Client: The target is a glutathione peroxidase from Pseudomonadaceae. Where does my 83-residue minibinder sit on it?

Target sequence: MSENLLSIPCTTIKGEQKTLADFAGKAVLVVNTASKCGFTPQYKGLEKLWQDYKDQGLVVLGFPCNQFGKQEPGDEGAISGFCELNYGVSFPLFKKIDVNGDQAHPLFVQLKKQAPGLLGSERIKWNFTKFLIGKDGKLVKRFAPLTKPEELTGEIEALLR

Starting binder: QLPNLKGYSESAKMIFEAIDLIFKAMNATPKEISEETRKDFHEQFLDFIEAVYLEGMISKKEYKDIVKFFNKKFKELEKKANQ

Computed backbone of the complex, before any changes:
Amino acid sequence: MSENLLSIPCTTIKGEQKTLADFAGKAVLVVNTASKCGFTPQYKGLEKLWQDYKDQGLVVLGFPCNQFGKQEPGDEGAISGFCELNYGVSFPLFKKIDVNGDQAHPLFVQLKKQAPGLLGSERIKWNFTKFLIGKDGKLVKRFAPLTKPEELTGEIEALLR
Amino acid sequence: QLPNLKGYSESAKMIFEAIDLIFKAMNATPKEISEETRKDFHEQFLDFIEAVYLEGMISKKEYKDIVKFFNKKFKELEKKANQ
């Protein structure tokens, strides 16, 4: 099942096709994001994690999502521009996707199955839910929207050793 | 418009601040948000707050205070959207 994560097609916000195999050997932090969400200050924390750990083998991947209160309505150009201008985001952003329901992106379908939340519930509850994947491509842990990026440093460092 | 956050847990403070940011954004362009979208948002965010409470991240008092604040801000948005 962990190999399924590495082969799932993803499209970057600029239209490039990628899979998690493109980040093989790295710890991967996957986050569903929104530019109009009340948790958008977390973009700064995510950027700091990226800058602090990218040379040690971390990659941060942002997946914009409009499913929670329609808080990511813009097109990919608007989303990319907003994040860069307002928060200096330089980590990879992907095309806007669904994370719940019948049209959920296959990556999130697998992440939710492998690391469910409260009481085994797979459903993603809000923007800025985080999934940490080890260097071997195995999903390690889901983190709730209220878990700040700076709270993840211990888990990230453990994976990067 | 934020209440005094002194004494609230860090989790509760994050939710109060998120509510403030969300409604500042929505109130800038209230008529661009459909009634269906506002109702969806209201239900989804309340479900999220409840999940946070059930996970033990906020106290029962904090949960009640947050819901009260959220519903007040939502009522204000509804007024602006319908003007």
């Amino acid at each position: 099942m962990s190999e399924n994560l590495l082969s799932i097609p993803c499209t970057t916000i600029k239209g490039e096709q990628k899979t998690l195999a493109d980040f093989a050997g790295k710890a991967v932090l996957v986050v569903n994001t929104a530019s109009k969400c009340g948790f958008t200050p977390q973009y700064k924390g995510l950027e700091k994690l990226w800058q602090d750990y990218k040379d040690q083998g971390l990659v941060v991947l942002g997946f914009p999502c409009n499913q929670f209160g329609k808080q990511e309505p813009g097109d990919e150009g608007a989303i990319s521009g907003f994040c860069e201008l307002n928060y200096g985001v330089s980590f990879p952003l992907f095309k806007k996707i669904d994370v719940n329901g019948d049209q959920a992106h296959p990556l999130f379908v697998q992440l939710k199955k492998q690391a469910p939340g409260l009481l085994g519930s797979e459903r993603i509850k809000w923007n800025f839910t985080k999934f940490l994947i080890g260097k071997d491509g195995k999903l390690v842990k889901r983190f709730a929207p209220l878990t700040k990026p700076e709270e993840l440093t211990g888990e990230i460092e453990a994976l990067l050793r | 418009q934020l209440p005094n956050l002194k004494g609230y847990s860090e989790s509760a403070k994050m939710i109060f601040e998120a509510i403030d940011l969300i409604f500042k954004a929505m109130n800038a362009t209230p008529k661009e948000i459909s009634e269906e979208t506002r109702k969806d948002f209201h239900e989804q965010f309340l479900d999220f707050i409840e999940a946070v409470y059930l996970e033990g991240m906020i106290s029962k008092k904090e949960y009640k205070d947050i819901v009260k604040f959220f519903n007040k801000k939502f009522k204000e948005l509804e007024k602006k959207a319908n003007q």

Consultant: Its first two helices lie across a site made mostly of loops, where the target's hydrophobic Phe39, Trp126 and Leu146 are bordered by backbone groups and charged side chains. These structures and binding effects, however plausible, are computed rather than measured. Each trial mutates the baseline, meaning the best binder so far, and is judged against it.

Client: Binder Phe45, in the second helix, rests against target Trp126. If we make Phe45→Tyr, do we lose affinity?

Consultant: Yes, predicted affinity falls, and no reliable pose emerges. The added hydroxyl may be costly to bury beside the tryptophan.

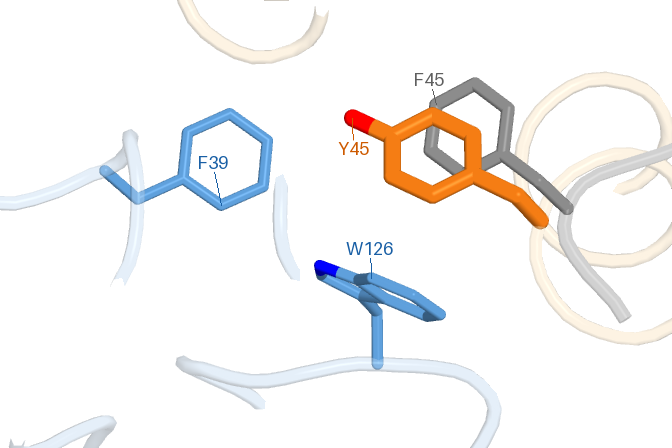
Phe45→Tyr near target Phe39 and Trp126, with the old side chain gray, the new one orange and target residues blue. Each close-up shows one of several predicted models, with close polar atoms joined by dashes; the text goes by what most predictions agree on, which may be fewer bonds.

Client: Binder Glu10 pairs with target Lys148, Met14 touches target Leu146 and Lys148, and Glu55 meets target Leu118. Would Glu10→Tyr, Met14→Trp and Glu55→Tyr together be considered affinity-maturing?

Consultant: No, they are predicted to erode affinity severely, leaving the binder's placement uncertain. The rings may crowd the interface, but none can be blamed individually.

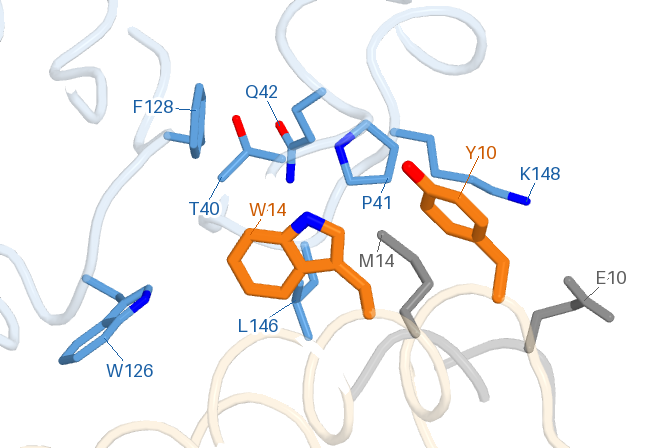
Met14→Trp and Glu10→Tyr, with target residues including Leu146 and Lys148.

Client: Binder Ile15, in the first helix, contacts target Leu146. True or false: the Ile15→Glu variant would outperform the baseline.

Consultant: False, it is expected to underperform badly. There is no trustworthy pose, but burying a carboxylate against leucine is a likely penalty.

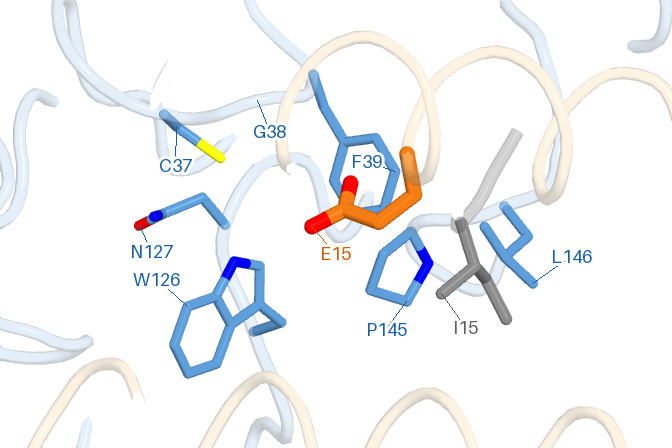
Ile15→Glu laid onto the earlier pose, near target Phe39, Pro145 and Leu146.

Client: Binder Gln44 hydrogen-bonds to the backbone of target Gln67 and leans on Trp126. Does Gln44→Trp reduce affinity?

Consultant: Yes, computed affinity drops sharply, with no dependable pose. A rigid indole probably cannot reproduce the slender amide's backbone bond in that space.

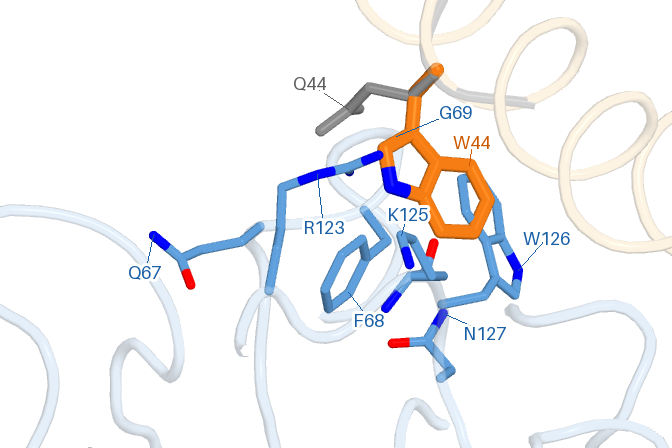
Gln44→Trp laid onto the earlier pose, near target Gln67, Gly69 and Trp126.

Client: Binder Phe48 nestles among target Phe39, Lys125, Trp126, Pro145 and Leu146. If we make Phe48→Gln, do we lose affinity?

Consultant: Yes, predicted affinity falls steeply, and the binder cannot be placed with confidence. The ring presumably fills a hydrophobic hollow that a smaller, polar amide cannot.

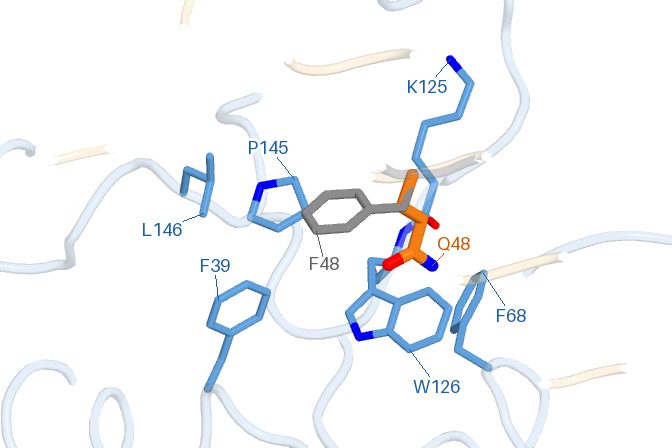
Phe48→Gln laid onto the earlier pose, among target Phe39, Trp126 and Pro145.

Client: Binder Ile22, in the first helix, touches target Gly38. Would Ile22→Gln be considered an affinity-maturing change?

Consultant: Yes, it is predicted to mature affinity greatly, and it joins the baseline. Gln22 hydrogen-bonds to target Gln71 and the backbone of Lys36 and Gly38, probably satisfying polar groups that isoleucine could not. Elsewhere, binder Ala51 and Met57 reach target Lys125 and Ala144 respectively, while binder Phe48 loses touch with target Leu146.

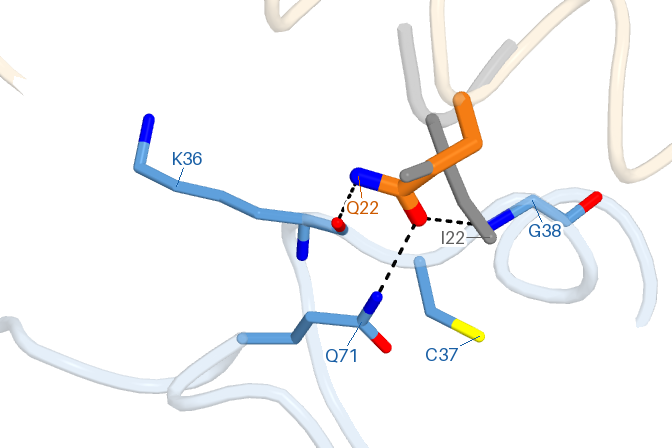
Ile22→Gln beside target Lys36, Cys37, Gly38 and Gln71.

Client: In the binder's second helix, Phe45 meets target Trp126, Val52 meets target Leu146, and Leu54 has no consistent partner. True or false: Phe45→Met, Val52→Met and Leu54→Val together would outperform the baseline.

Consultant: False, modelled binding is much weaker. Met45 keeps target Trp126, Met52 touches target Ala144 and Leu146, and Val54 grazes target Leu118 and Leu119. Binder Gln22 loses its bond to target Lys36, though some packing is gained elsewhere. These contacts don't readily explain so large a loss.

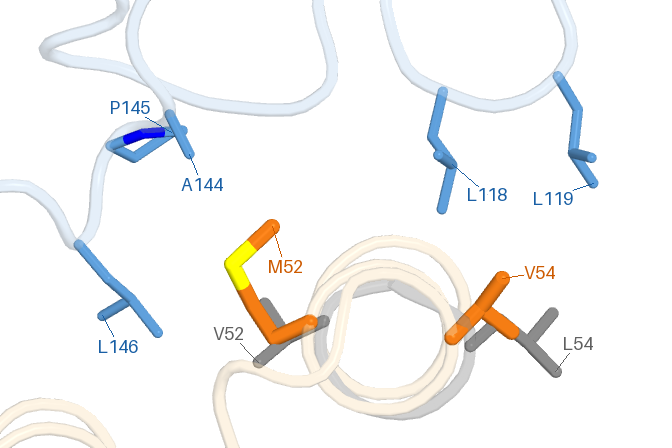
Val52→Met and Leu54→Val near target Leu118, Leu119, Ala144 and Leu146.

Client: Binder Glu10 forms a salt bridge with target Lys148. Does Glu10→Lys reduce affinity?

Consultant: No, predicted affinity seems steady, and the baseline stays. Lys10 bridges to target Glu151 instead, apparently trading one charge pair for another.

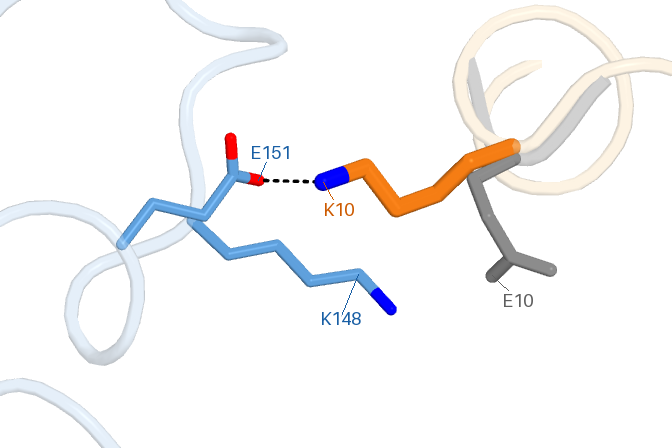
Glu10→Lys with target Lys148 and Glu151.

Client: Binder Glu10, Phe45 and Glu55 contact target Lys148, Trp126 and Leu118 respectively. If we make Glu10→Tyr, Phe45→Met and Glu55→Trp, do we lose affinity?

Consultant: Yes, computed affinity falls a long way, without a convincing pose. A lost salt bridge and altered packing could both contribute, but their effects can't be separated.

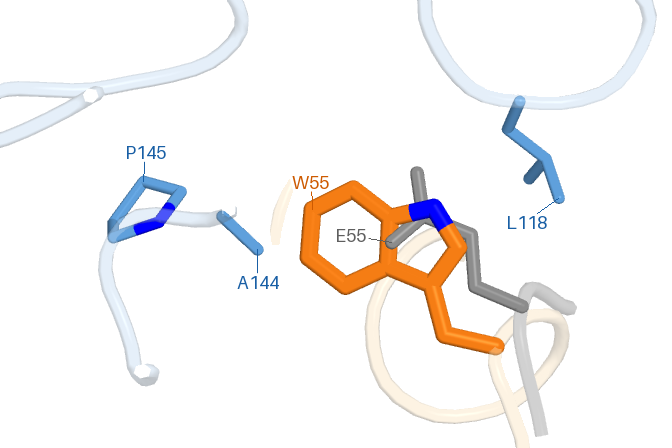
Glu55→Trp near target Leu118, Ala144 and Pro145.

Client: Binder Gln44, Phe45 and Phe48 all touch target Trp126, and Gln44 also bonds to the target backbone at Gln67 and Gly69. Would Gln44→Glu, Phe45→Tyr and Phe48→His together mature affinity?

Consultant: No, they are expected to erode it heavily, and the pose is unresolved. Added charge and polarity probably suit the tryptophan's surroundings poorly.

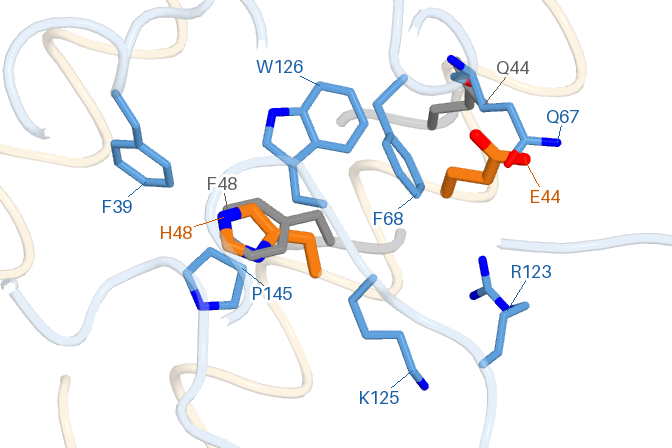
Phe48→His and Gln44→Glu near target Phe39, Gln67 and Trp126.

Client: Binder Glu10 pairs with target Lys148, Met14 lies against target Leu146 and Lys148, and Asp40 has no lasting contact. True or false: Glu10→Lys, Met14→Arg and Asp40→Glu together would outperform the baseline.

Consultant: True, the variant is predicted to bind better, and all three carry forward. Lys10 and Arg14 both form salt bridges with target Glu151. Arg14 keeps the old packing and hydrogen-bonds to the backbone of target Leu146, despite the like charge of Lys148 nearby. Binder Glu40 brushes target Gln67 and Lys70, and binder Gln22 now touches target Cys37. Arg14 is a plausible contributor, but no variant isolates it.

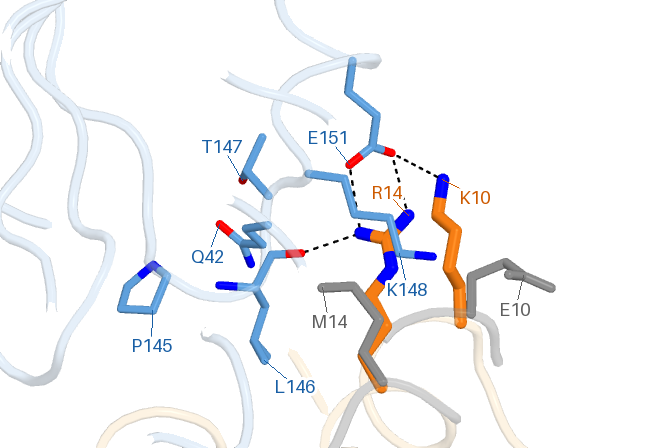
Met14→Arg and Glu10→Lys near target Leu146, Lys148 and Glu151.

Client: Binder Leu77, in the third helix, makes no regular contact with the target. Does Leu77→Phe reduce affinity?

Consultant: No, modelled affinity seems unchanged, so leucine stays. Phenylalanine also sits away from the target, which probably explains the tie.

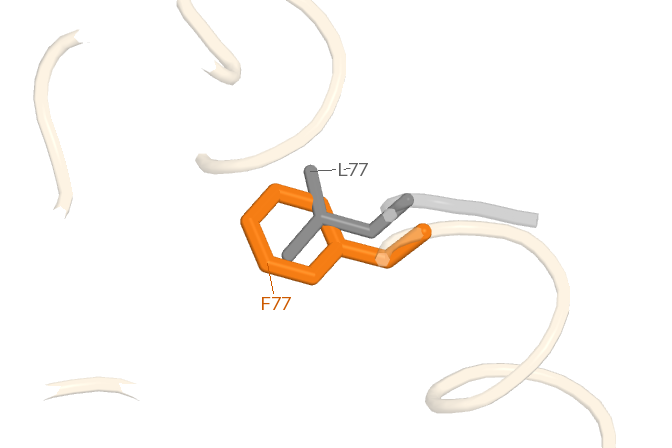
Leu77→Phe, with no target residue close enough to draw.

Client: Binder Ala18 sits against target Gly38 and Phe39. If we make Ala18→Gln, do we lose affinity?

Consultant: Yes, predicted affinity falls. Gln18 hydrogen-bonds to the backbone of both, but binder Leu21 loses target Gly38 and Pro41, and binder Gln22 loses its bond to target Lys36. The longer side chain may prop the helix away, costing more than its bonds repay.

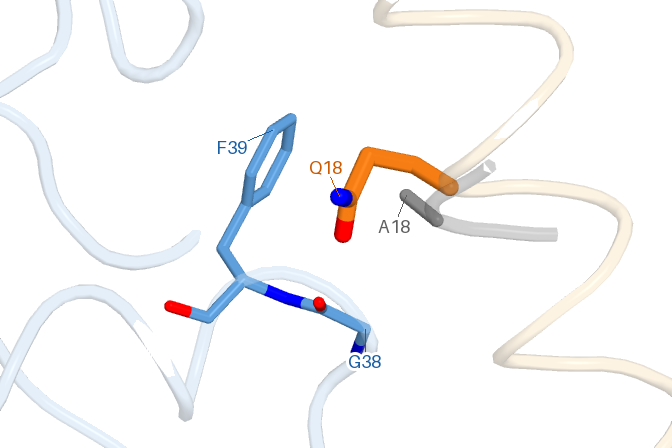
Ala18→Gln beside target Gly38 and Phe39.

Client: Binder Glu55 now touches target Leu118 and Leu119 and pairs with Lys125. Would Glu55→Leu be considered affinity-maturing?

Consultant: No, it erodes computed affinity. Leu55 retains only target Leu118. The lost charge pair probably matters, even though binder Asp47 gains salt bridges with target Arg123 and Lys125.

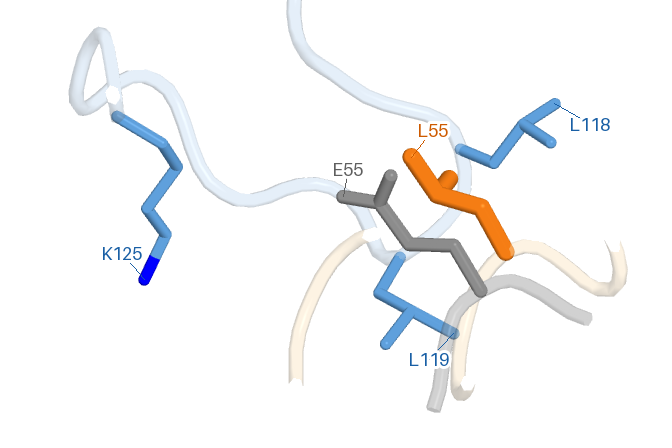
Glu55→Leu near target Leu118, Leu119 and Lys125.

Client: Return to binder Ala18, against target Gly38 and Phe39. True or false: the Ala18→Ser variant would outperform the baseline.

Consultant: False, the two are predicted to roughly tie, so alanine stays. Serine keeps both contacts, suggesting that small size matters more here than polarity.

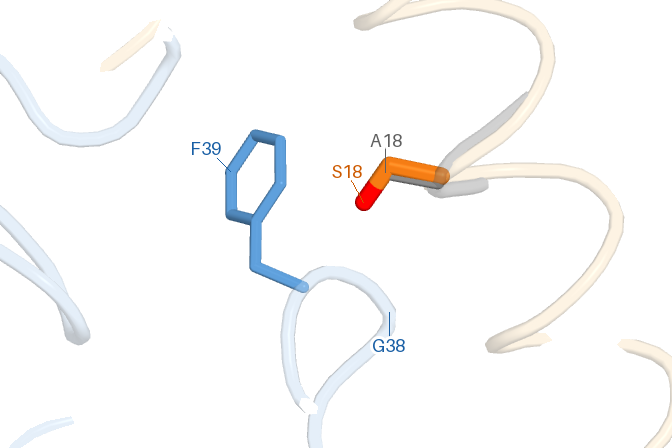
Ala18→Ser beside target Gly38 and Phe39.

Client: Binder Lys10 pairs with target Glu151, Glu40 skims target Gln67 and Lys70, and Phe48 occupies the patch around target Phe39 and Trp126. Do Lys10→Arg, Glu40→Asp and Phe48→Asp reduce affinity?

Consultant: Yes, expected affinity decreases greatly, and no credible pose remains. Putting a charge in the ring's place is the likeliest cause, given how glutamine fared there, though the other mutations may contribute.

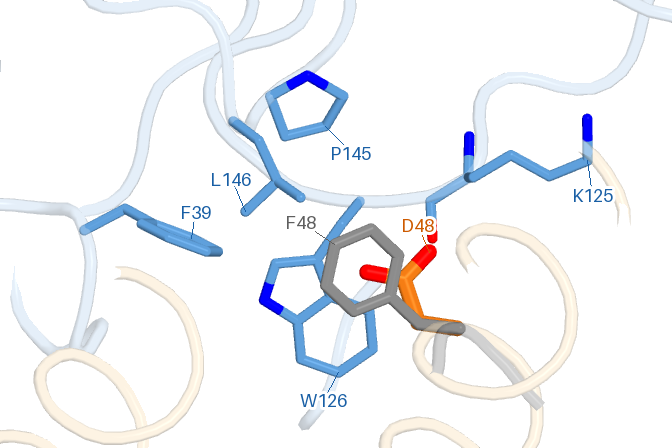
Phe48→Asp laid onto the earlier pose, among target Phe39, Trp126 and Pro145.

Client: Binder Ala25, in the first helix, has no stable target contact. If we make Ala25→Ile, do we lose affinity?

Consultant: No, we are predicted to gain it, and the mutation is kept. Ile25 reaches target Lys36, probably adding hydrophobic contact along the lysine's carbon chain.

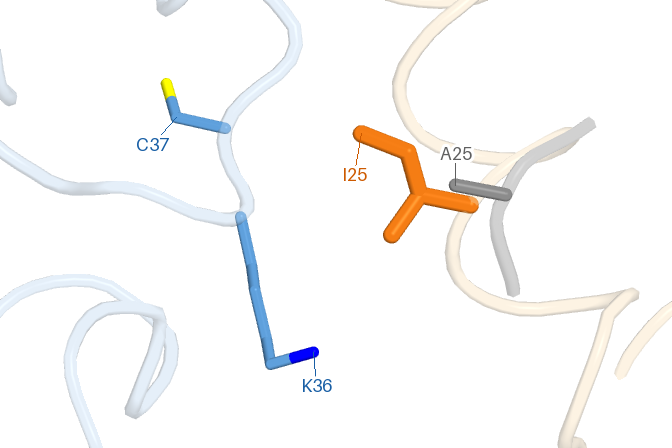
Ala25→Ile beside target Lys36 and Cys37.

Client: Which design is best overall?

Consultant: The one carrying Glu10→Lys, Met14→Arg, Ile22→Gln, Ala25→Ile and Asp40→Glu. It is predicted to bind far better than the start, with a confidently modelled interface.

Final binder: QLPNLKGYSKSAKRIFEAIDLQFKIMNATPKEISEETRKEFHEQFLDFIEAVYLEGMISKKEYKDIVKFFNKKFKELEKKANQ

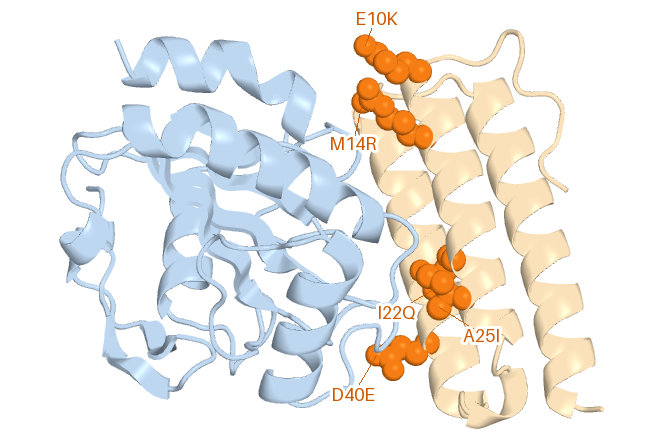
The final complex, with the target pale blue, the binder pale orange and side chains that differ from the start as orange spheres.

Client: What does this target want from a binder?

Consultant: The predictions favor a hydrophobic center, with binder Phe41, Phe45 and Phe48 around target Trp126, and binder Ile15 and Val52 on target Leu146. Beside it, they favor glutamines at binder positions 22 and 44 to hydrogen-bond with loop backbone, a small residue at 18, and isoleucine at 25.

At the rim, the favored design pairs charges: binder Lys10 and Arg14 with target Glu151, binder Glu40 with target Lys70, and binder Glu55 with target Lys125, although position 10 tolerates either charge. The predictions argue against polar or charged replacements in the hydrophobic center, bulk at binder positions 18 and 44, and trading the charge at 55 for a hydrophobic side chain.